The binder covers a stretch of strands, loops and helices on its target, a divergent polysaccharide deacetylase family protein from Thermosulfurimonas. One binder strand forms backbone hydrogen bonds with target strands, while two binder helices rest against a neighbouring, highly charged surface.

Target sequence: MGQRPRLERAFFKLGLRLNFSFLPKAPFTARLAREAHERGFTVLVHLPMEAENGINPGPEALLVSMGEKEIRLKTQQLIALVPFAEGVNQHMGSLFSQDPLRMNWVMQEIKNKGMFFVDSKTTPHSVAPFVAEYLKIPFAQRDVFLDNNFKKEALENEFKHMLKRAREKGRLVVIAHPHPQTLELLRRHRQELLSEVRLVSIKDLVEVPP

Starting binder: MDGEIIAVVEYDPELAKRSHERIARFAAEHPEIAERIKAELRAQSGSGSYDIDDYHIKVRQAMREVAQ

Predicted complex (target, then binder):
Amino acid sequence: MGQRPRLERAFFKLGLRLNFSFLPKAPFTARLAREAHERGFTVLVHLPMEAENGINPGPEALLVSMGEKEIRLKTQQLIALVPFAEGVNQHMGSLFSQDPLRMNWVMQEIKNKGMFFVDSKTTPHSVAPFVAEYLKIPFAQRDVFLDNNFKKEALENEFKHMLKRAREKGRLVVIAHPHPQTLELLRRHRQELLSEVRLVSIKDLVEVPP
Amino acid sequence: MDGEIIAVVEYDPELAKRSHERIARFAAEHPEIAERIKAELRAQSGSGSYDIDDYHIKVRQAMREVAQ
């Protein structure tokens, strides 16, 4: 969130209790985060972290080449750019989230602000759960990417699979993206989604690891 | 490269039961619509059977169209 105000405001108007994660350096972040908060949505920081294979994570990403002082200061700086934020999840981060020392520095700064962490799980090798257990930070991990493929059949199939998995597990953390295809999917299936499930705030799901 | 949306989806068995009861009631009141939907889904599957979730989606769509 933070890039395209008209598209993103349409998600606010769906009548669905969603949670929104904003890129710190996106041009509309401060305004849209305030609007989301005023509408009663939980706001998160979408914190840019280095991915494998040199994929560009956007401006001022956290890098594995950085030392402790730089990572801690940049984390503090970036999370302060998103007003009303109560939690953080990573943008990309498939390389960075495998580094236990650097993840400890980031998540400690997040804890120091009284915020929770949601692991996007952009790699199966994410150490975020272990760091969360060590730090005792309120934590959750993604179960599903809803819109990893924007082809209509793929979106329809993943939506149907998400509902089946919700029946089986009781509760899922689902990540989606502010795209027109995702907006249309949610509009088309709003009644179907709400027929079997409740949508709850992510802050009510996160738990301090035992 | 965008920001993200997080949905926490919590299954509600009582809500699901009421929803399925409304679908069953609509199908009883509009058997021609329900049978058309079943026939379409069977043809698409090629097997003479259909996914119950696809049936529920189609029936809910028909319920909205009739309500207009």
């Amino acid at each position: 969130m933070g890039q395209r105000p008209r598209l993103e405001r349409a998600f606010f108007k769906l009548g669905l209790r969603l949670n929104f994660s904003f890129l710190p350096k996106a041009p509309f972040t401060a305004r849209l985060a305030r609007e989301a908060h005023e509408r009663g949505f939980t706001v998160l920081v979408h914190l840019p972290m280095e991915a494998e294979n040199g994929i560009n994570p956007g401006p001022e990403a956290l890098l594995v080449s950085m030392g402790e002082k730089e990572i801690r200061l940049k984390t503090q700086q970036l999370i302060a750019l998103v007003p009303f934020a109560e939690g953080v999840n990573q943008h990309m981060g498939s390389l960075f989230s495998q580094d236990p020392l650097r993840m400890n520095w980031v998540m400690q700064e997040i804890k120091n602000k009284g915020m929770f962490f949601v692991d996007s799980k952009t790699t199966p090798h994410s150490v975020a759960p272990f760091v969360a257990e060590y730090l005792k930070i309120p934590f959750a991990q993604r179960d599903v990417f809803l819109d990893n493929n924007f082809k209509k059949e793929a979106l329809e199939n993943e939506f149907k699979h998400m509902l089946k998995r919700a029946r089986e597990k009781g509760r899922l953390v689902v990540i989606a993206h502010p795209h027109p295809q995702t907006l249309e999917l949610l509009r088309r299936h709003r009644q179907e989604l709400l027929s079997e499930v409740r949508l709850v705030s992510i802050k009510d799901l996160v738990e301090v690891p035992p | 490269m965008d920001g993200e949306i997080i949905a926490v989806v919590e299954y509600d068995p009582e809500l699901a039961k009421r929803s399925h009861e409304r679908i069953a009631r609509f199908a009883a009141e509009h058997p021609e619509i329900a049978e058309r939907i079943k026939a379409e889904l069977r043809a698409q599957s090629g097997s003479g059977s259909y996914d119950i979730d696809d049936y529920h989606i189609k029936v809910r769509q028909a319920m909205r169209e009739v309500a207009q």

Structures and outcomes here are computed, not measured: each mutant is judged by how a prediction rates its interface. Mutations are made in the working design, the best binder so far. Mutated residues always belong to the binder, and their contact partners to the target.

## Positions 6 and 10

The first mutant has aspartate in place of Ile6, whose backbone bonds to Asn19, and glutamine in place of Glu10, which forms salt bridges with Arg171 and Arg198. It comes out behind in the prediction. Asp6 adds a hydrogen bond to Asn89, but neutral Gln10 forfeits both bridges, a plausible cost.

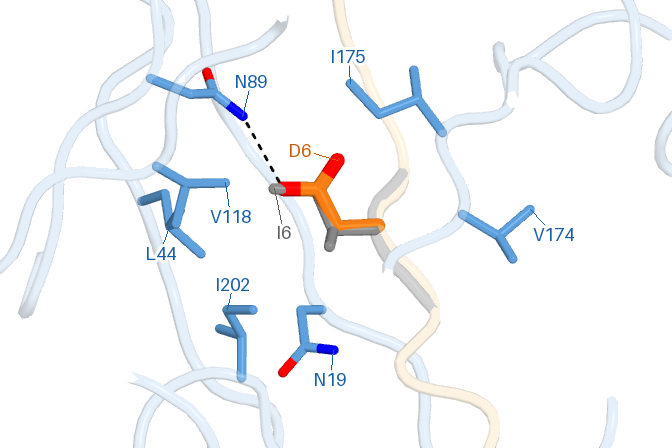
Aspartate in place of Ile6 near Asn19 and Asn89, with the old side chain gray, the new one orange and target residues blue. Each close-up shows one of several predicted models, with close polar atoms joined by dashes; the description keeps to bonds found in a majority of the models.

## Positions 4 and 15

Glutamine goes in place of Glu4, which hydrogen-bonds to Asn89 and His177, and lysine in place of Leu15, which lies against Ser195 and Glu196. Predicted binding is essentially unchanged. Gln4 keeps the same contacts, suggesting that the charge is dispensable, and Lys15 bonds to the backbone of Leu194 and Val197.

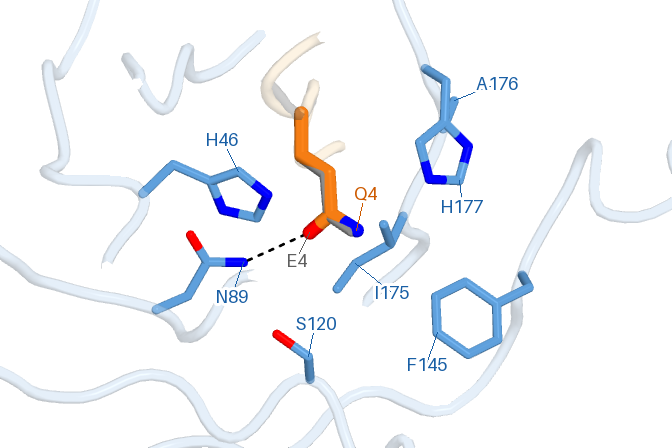
Glutamine in place of Glu4, with target His46, Asn89 and His177.

## Positions 9 and 57

This mutant carries tyrosine in place of Val9, which rests on Val197 and Leu199, and histidine in place of Ile57, which touches Glu192. The modelled interface deteriorates. Tyr9 reaches further, to Ala166, Val174 and Leu193, and His57 hydrogen-bonds to Glu192. The ring may crowd this nonpolar site, and the binder's His20 loses its bond to Glu196.

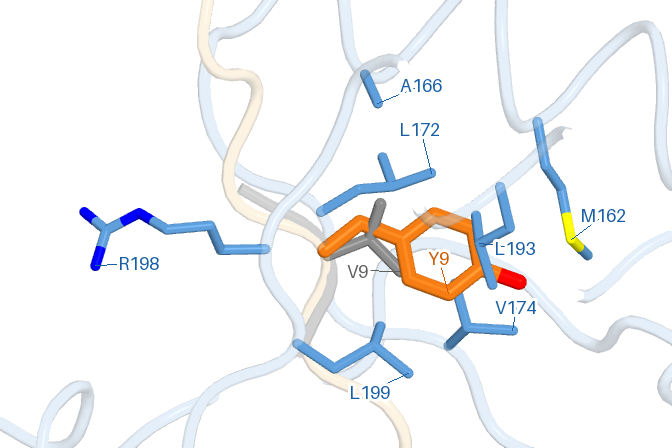
Tyrosine in place of Val9, with target Ala166, Leu193 and Leu199.

## Positions 3, 10 and 20

Valine stands in place of Gly3, which only grazes the target, serine in place of the arginine-paired Glu10, and lysine in place of His20, a hydrogen-bond partner of Glu196. The result is a predicted loss. Val3 settles against His46, Phe145 and Ile175, but Ser10 makes no salt bridges and Lys20 no lasting contact. The lost polar pairings may outweigh the added packing.

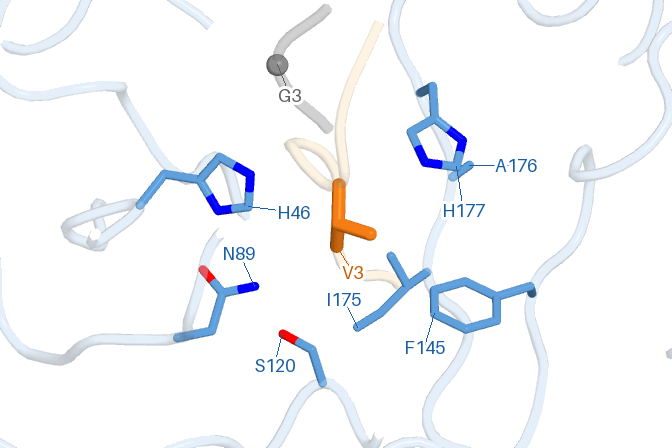
Valine in place of Gly3 near target His46 and Phe145, with the old binder laid onto the new pose.

## Positions 4 and 5

Asparagine goes in place of Glu4, partner of Asn89 and His177, and alanine in place of Ile5, which nestles among Phe11, Leu18, Phe20, Ala176 and Pro178. The prediction hardly moves. Asn4 loses His177, and Ala5 packs only against Phe20. Both keep their backbone hydrogen bonds, which may matter more here than side-chain reach.

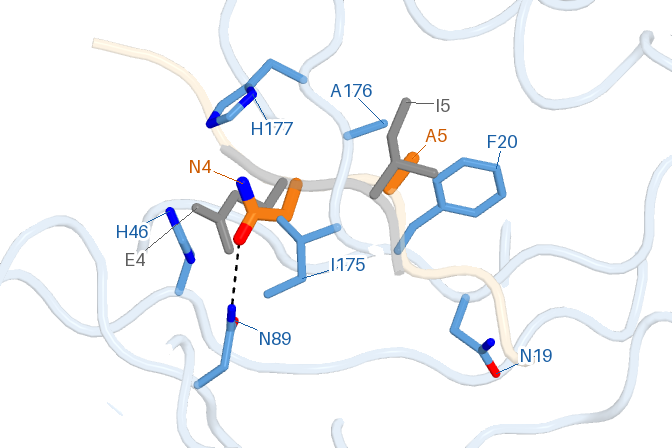
Asparagine in place of Glu4 and alanine in place of Ile5, with target Phe20 and Asn89.

## Positions 15 and 16

In the binder's first helix, alanine goes in place of Leu15 and valine in place of Ala16, both of which touch Glu196. Predicted binding is far weaker. No reliable placement emerges, so contacts cannot explain the result. Valine's branching suits helices poorly, and alanine gives up leucine's reach; either could contribute.

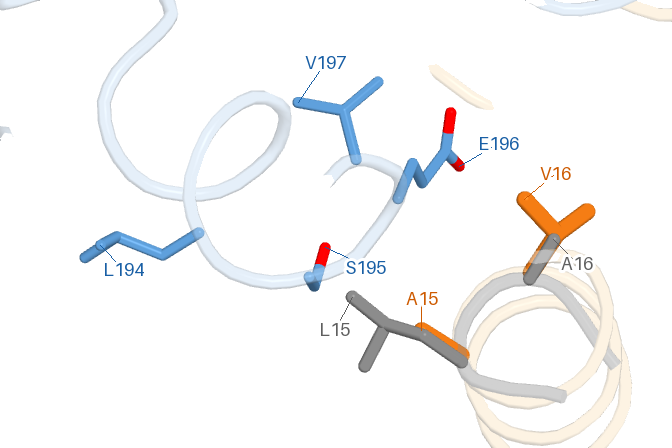
Alanine in place of Leu15 and valine in place of Ala16, with target Ser195 and Glu196.

## Positions 2, 10 and 54

Three acidic residues change: tyrosine in place of Asp2, methionine in place of Glu10 and glutamate in place of Asp54. The originals pair, respectively, with Arg4, with Arg171 and Arg198, and with Lys160. This mutant falls behind in the prediction. Glu54 keeps its bridge, whereas Tyr2 leans on Pro178 and His179, and Met10 on Arg171 and Val200. Packing seems a poor substitute for those charge pairs.

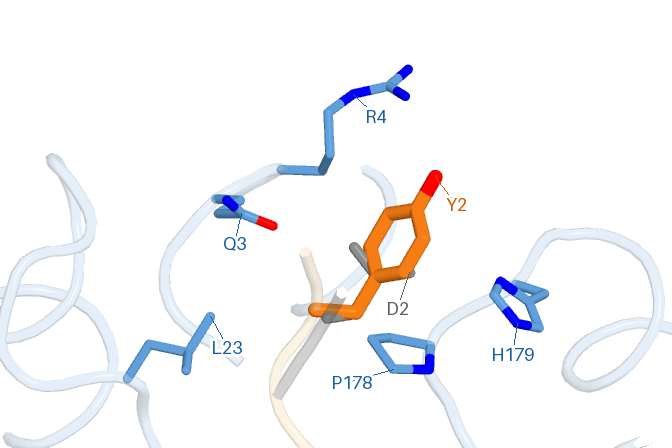
Tyrosine in place of Asp2, with target Arg4, Pro178 and His179.

## Positions 5, 10 and 11

Tyrosine goes in place of Ile5, beside Phe11 and Phe20; methionine in place of Glu10, beside two arginines; and arginine in place of Tyr11, which covers Ala166, Arg167, Gly170 and Glu196. A large predicted loss follows, with no trustworthy binding arrangement to inspect. Tyr5 may be too bulky, and Arg11 may be repelled by target Arg167.

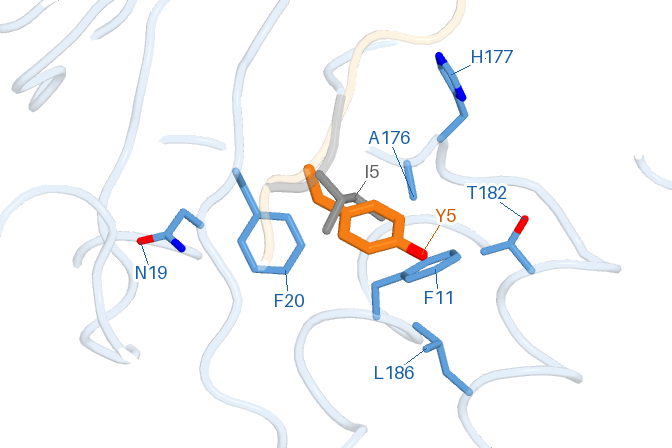
Tyrosine in place of Ile5, with target Phe11, Phe20 and Ala176.

## Positions 4, 7 and 8

This mutant has serine in place of Glu4, partner of Asn89 and His177; leucine in place of Ala7, whose backbone bonds to Val174; and alanine in place of Val8, which touches Arg171, Val200, Ile202 and Leu205. The modelled interface improves, and all three mutations enter the working design. Ser4 hydrogen-bonds to His46 and Asn89, Leu7 reaches Leu18, and Ala8 retains its nonpolar partners. Redistributing bulk may seat the strand better, though no single mutation can be credited.

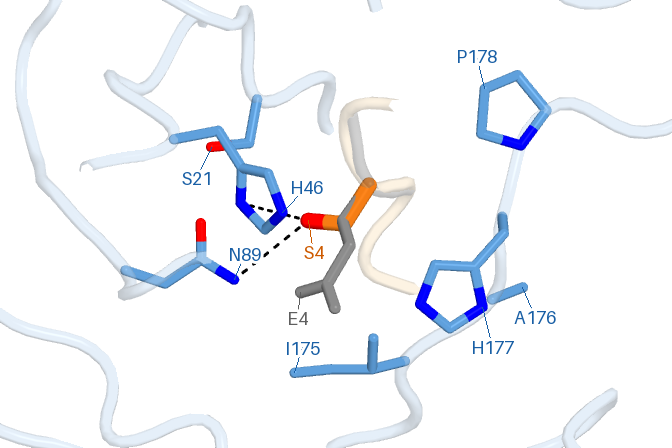
Serine in place of Glu4, with target Ser21, His46 and Asn89.

## Positions 7 and 10

Histidine goes in place of Leu7, which touches Leu18, and glutamine in place of Glu10, still bridged to Arg171 and Arg198. Predicted binding is weaker. His7 packs against Leu18 and Val174, and Gln10 loses both bridges. A polar ring in nonpolar surroundings and the missing charge are both plausible causes.

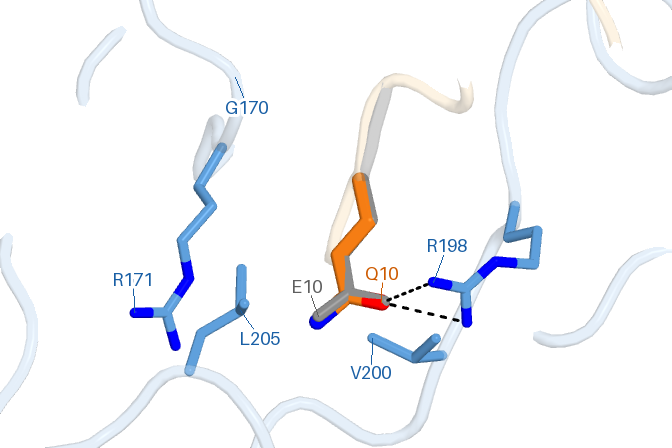
Glutamine in place of Glu10, with target Arg171 and Arg198.

## Positions 5, 56 and 59

Valine stands in place of Ile5, in the pocket by Phe11 and Phe20, with tyrosine in place of His56 and alanine in place of Val59, neither of which has a lasting target contact. The mutant draws level in the prediction. Val5 keeps all its packing partners but Met1, Tyr56 merely brushes Glu196 and Ala59 stays clear, so little changes at the interface.

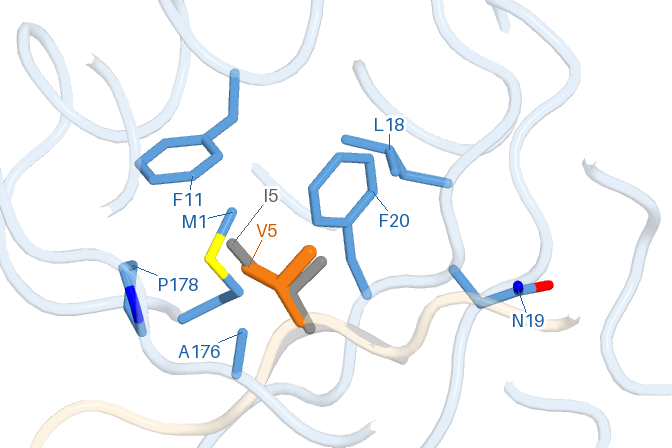
Valine in place of Ile5, with target Phe11, Leu18 and Phe20.

## Positions 57 and 60

Leucine goes in place of Ile57, which touches Lys160 and Glu192, and lysine in place of Arg60, which bridges to Glu192 and Glu196. The modelled interface worsens. Leu57 no longer reaches Lys160, and Lys60 bridges only to Glu196. Arginine's broad charged tip may be better at spanning both acids.

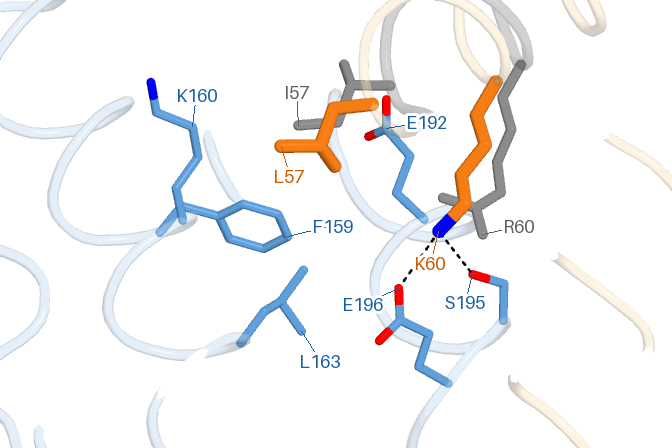
Lysine in place of Arg60 and leucine in place of Ile57, with target Lys160, Glu192 and Glu196.

## Positions 5 and 15

Valine in place of the pocket-bound Ile5 now accompanies methionine in place of Leu15, which lies against Ser195 and Glu196. This mutant comes out ahead in the prediction and becomes the working design. Val5 packs as it did earlier, while flexible Met15 reaches nonpolar Val197, and the binder's His20 regains a bond to Glu196. Since the earlier Val5 mutant drew level, methionine is the likelier contributor, though it is not tested alone.

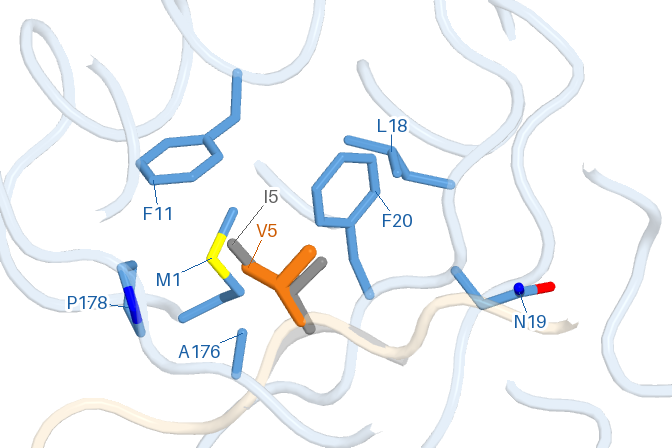
Valine in place of Ile5, with target Phe20, Ala176 and Pro178.

## Positions 1 and 59

Serine goes in place of Met1, which touches His91 and bonds through its backbone to Gln3, and alanine in place of Val59, which has no lasting target contact. The outcome is a predicted gain, and both mutations are kept. Ser1 hydrogen-bonds to His91, and the binder's Ser4 recovers a bond to His46. Ala59 stays clear of the target, so serine is the more probable cause.

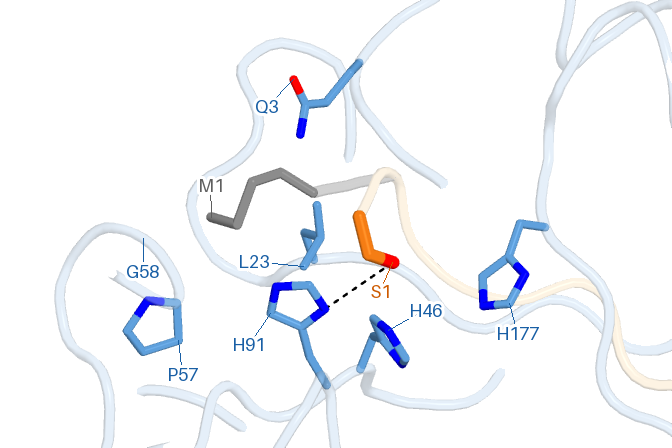
Serine in place of Met1, with target Gln3, His46 and His91.

## Positions 4 and 15 revisited

Glutamate returns in place of Ser4, which hydrogen-bonds to His46 and Asn89, with lysine in place of Met15, now against Val197 and Arg198. Predicted binding weakens. Glu4 makes neither side-chain hydrogen bond, and Lys15 trades methionine's packing for bonds to the target backbone. Either change may undo part of the earlier gains.

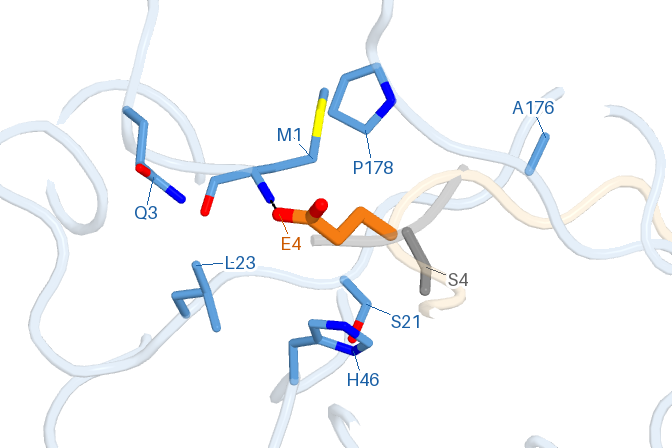
Glutamate in place of Ser4, with target Ser21 and His46.

## Positions 10 and 16

Methionine goes in place of Glu10, which now packs against Val200 and Leu205 without salt bridges, and phenylalanine in place of Ala16, which skims Ser195 and Glu196. The modelled interface deteriorates sharply. Met10 keeps the same contacts, while Phe16 presses on Arg167 and Glu196, and the binder's Tyr11 loses Ala166. Crowding by the new ring is a possible explanation.

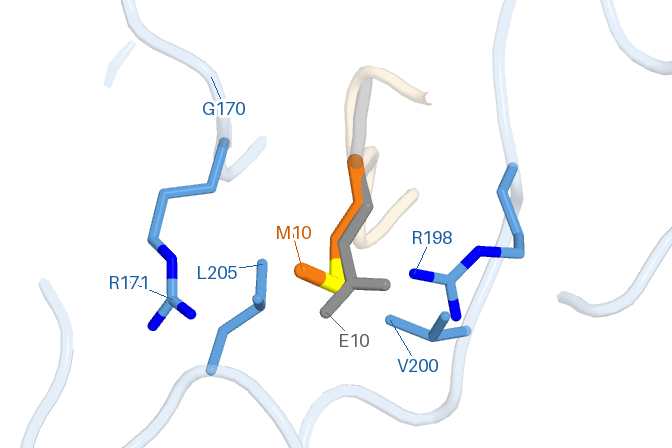
Methionine in place of Glu10, with target Arg198, Val200 and Leu205.

## Positions 60 and 64

This mutant has histidine in place of Arg60, bridged to Glu192 and Glu196, and proline in place of Arg64, which lies against Gln191. It comes out far behind in the prediction. His60 hydrogen-bonds to Glu196 but makes neither bridge, and Pro64 loses touch with the target. Proline may also distort the helix.

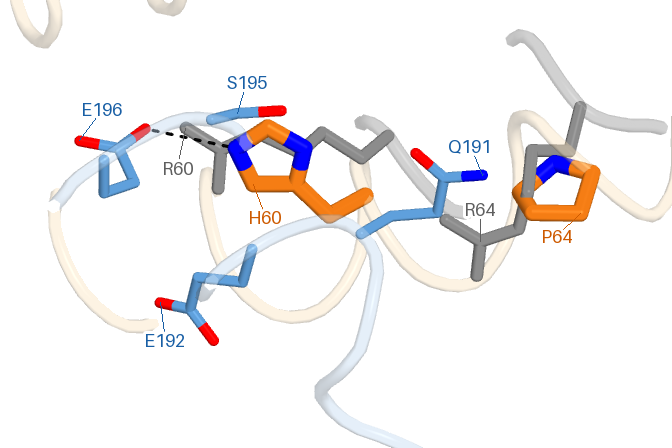
Histidine in place of Arg60 and proline in place of Arg64, with target Gln191, Glu192 and Glu196.

## What the predictions favor

The best design carries Ser1, Ser4, Val5, Leu7, Ala8, Met15 and Ala59. It comes out far ahead of the starting binder, with a confidently predicted interface.

Final binder: SDGSVILAVEYDPEMAKRSHERIARFAAEHPEIAERIKAELRAQSGSGSYDIDDYHIKARQAMREVAQ

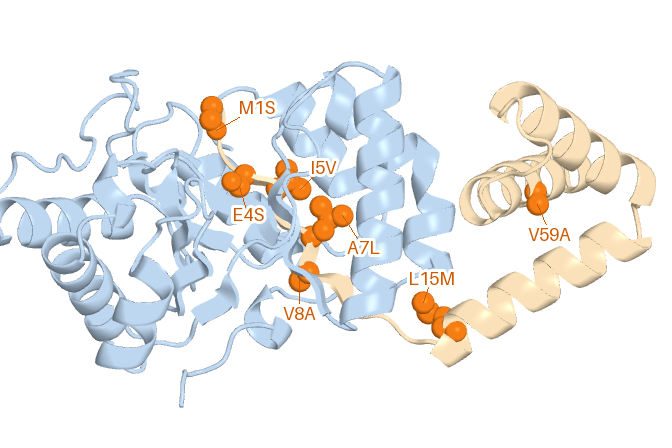
The final complex, with the target pale blue, the binder pale orange and side chains that differ from the start as orange spheres.

Because mutations come in groups, preferences at single positions remain inferences. The predictions favor a binder strand with intact backbone pairing from position 4 to 10. Small or medium aliphatic side chains suit binder positions 5, 7, 8 and 9, facing target residues such as Phe20, Leu18, Ile202 and Val197. Serines at 1 and 4 offer hydrogen bonds to the target's His91, His46 and Asn89, while tyrosine at 11 and methionine at 15 extend the packing.

Around the strand, complementary charge is favored: the binder's Arg60 faces target Glu192 and Glu196, and its aspartates at 51, 53 and 54 face target Lys160, Lys164 and Arg167. Binder Glu10 is worth keeping, since every mutant replacing it falls behind, although its salt bridges are absent from the final model. The predictions discourage aromatic rings at binder positions 5, 7 and 9, side chains larger than alanine at 16, replacing Arg60, and proline in the last helix.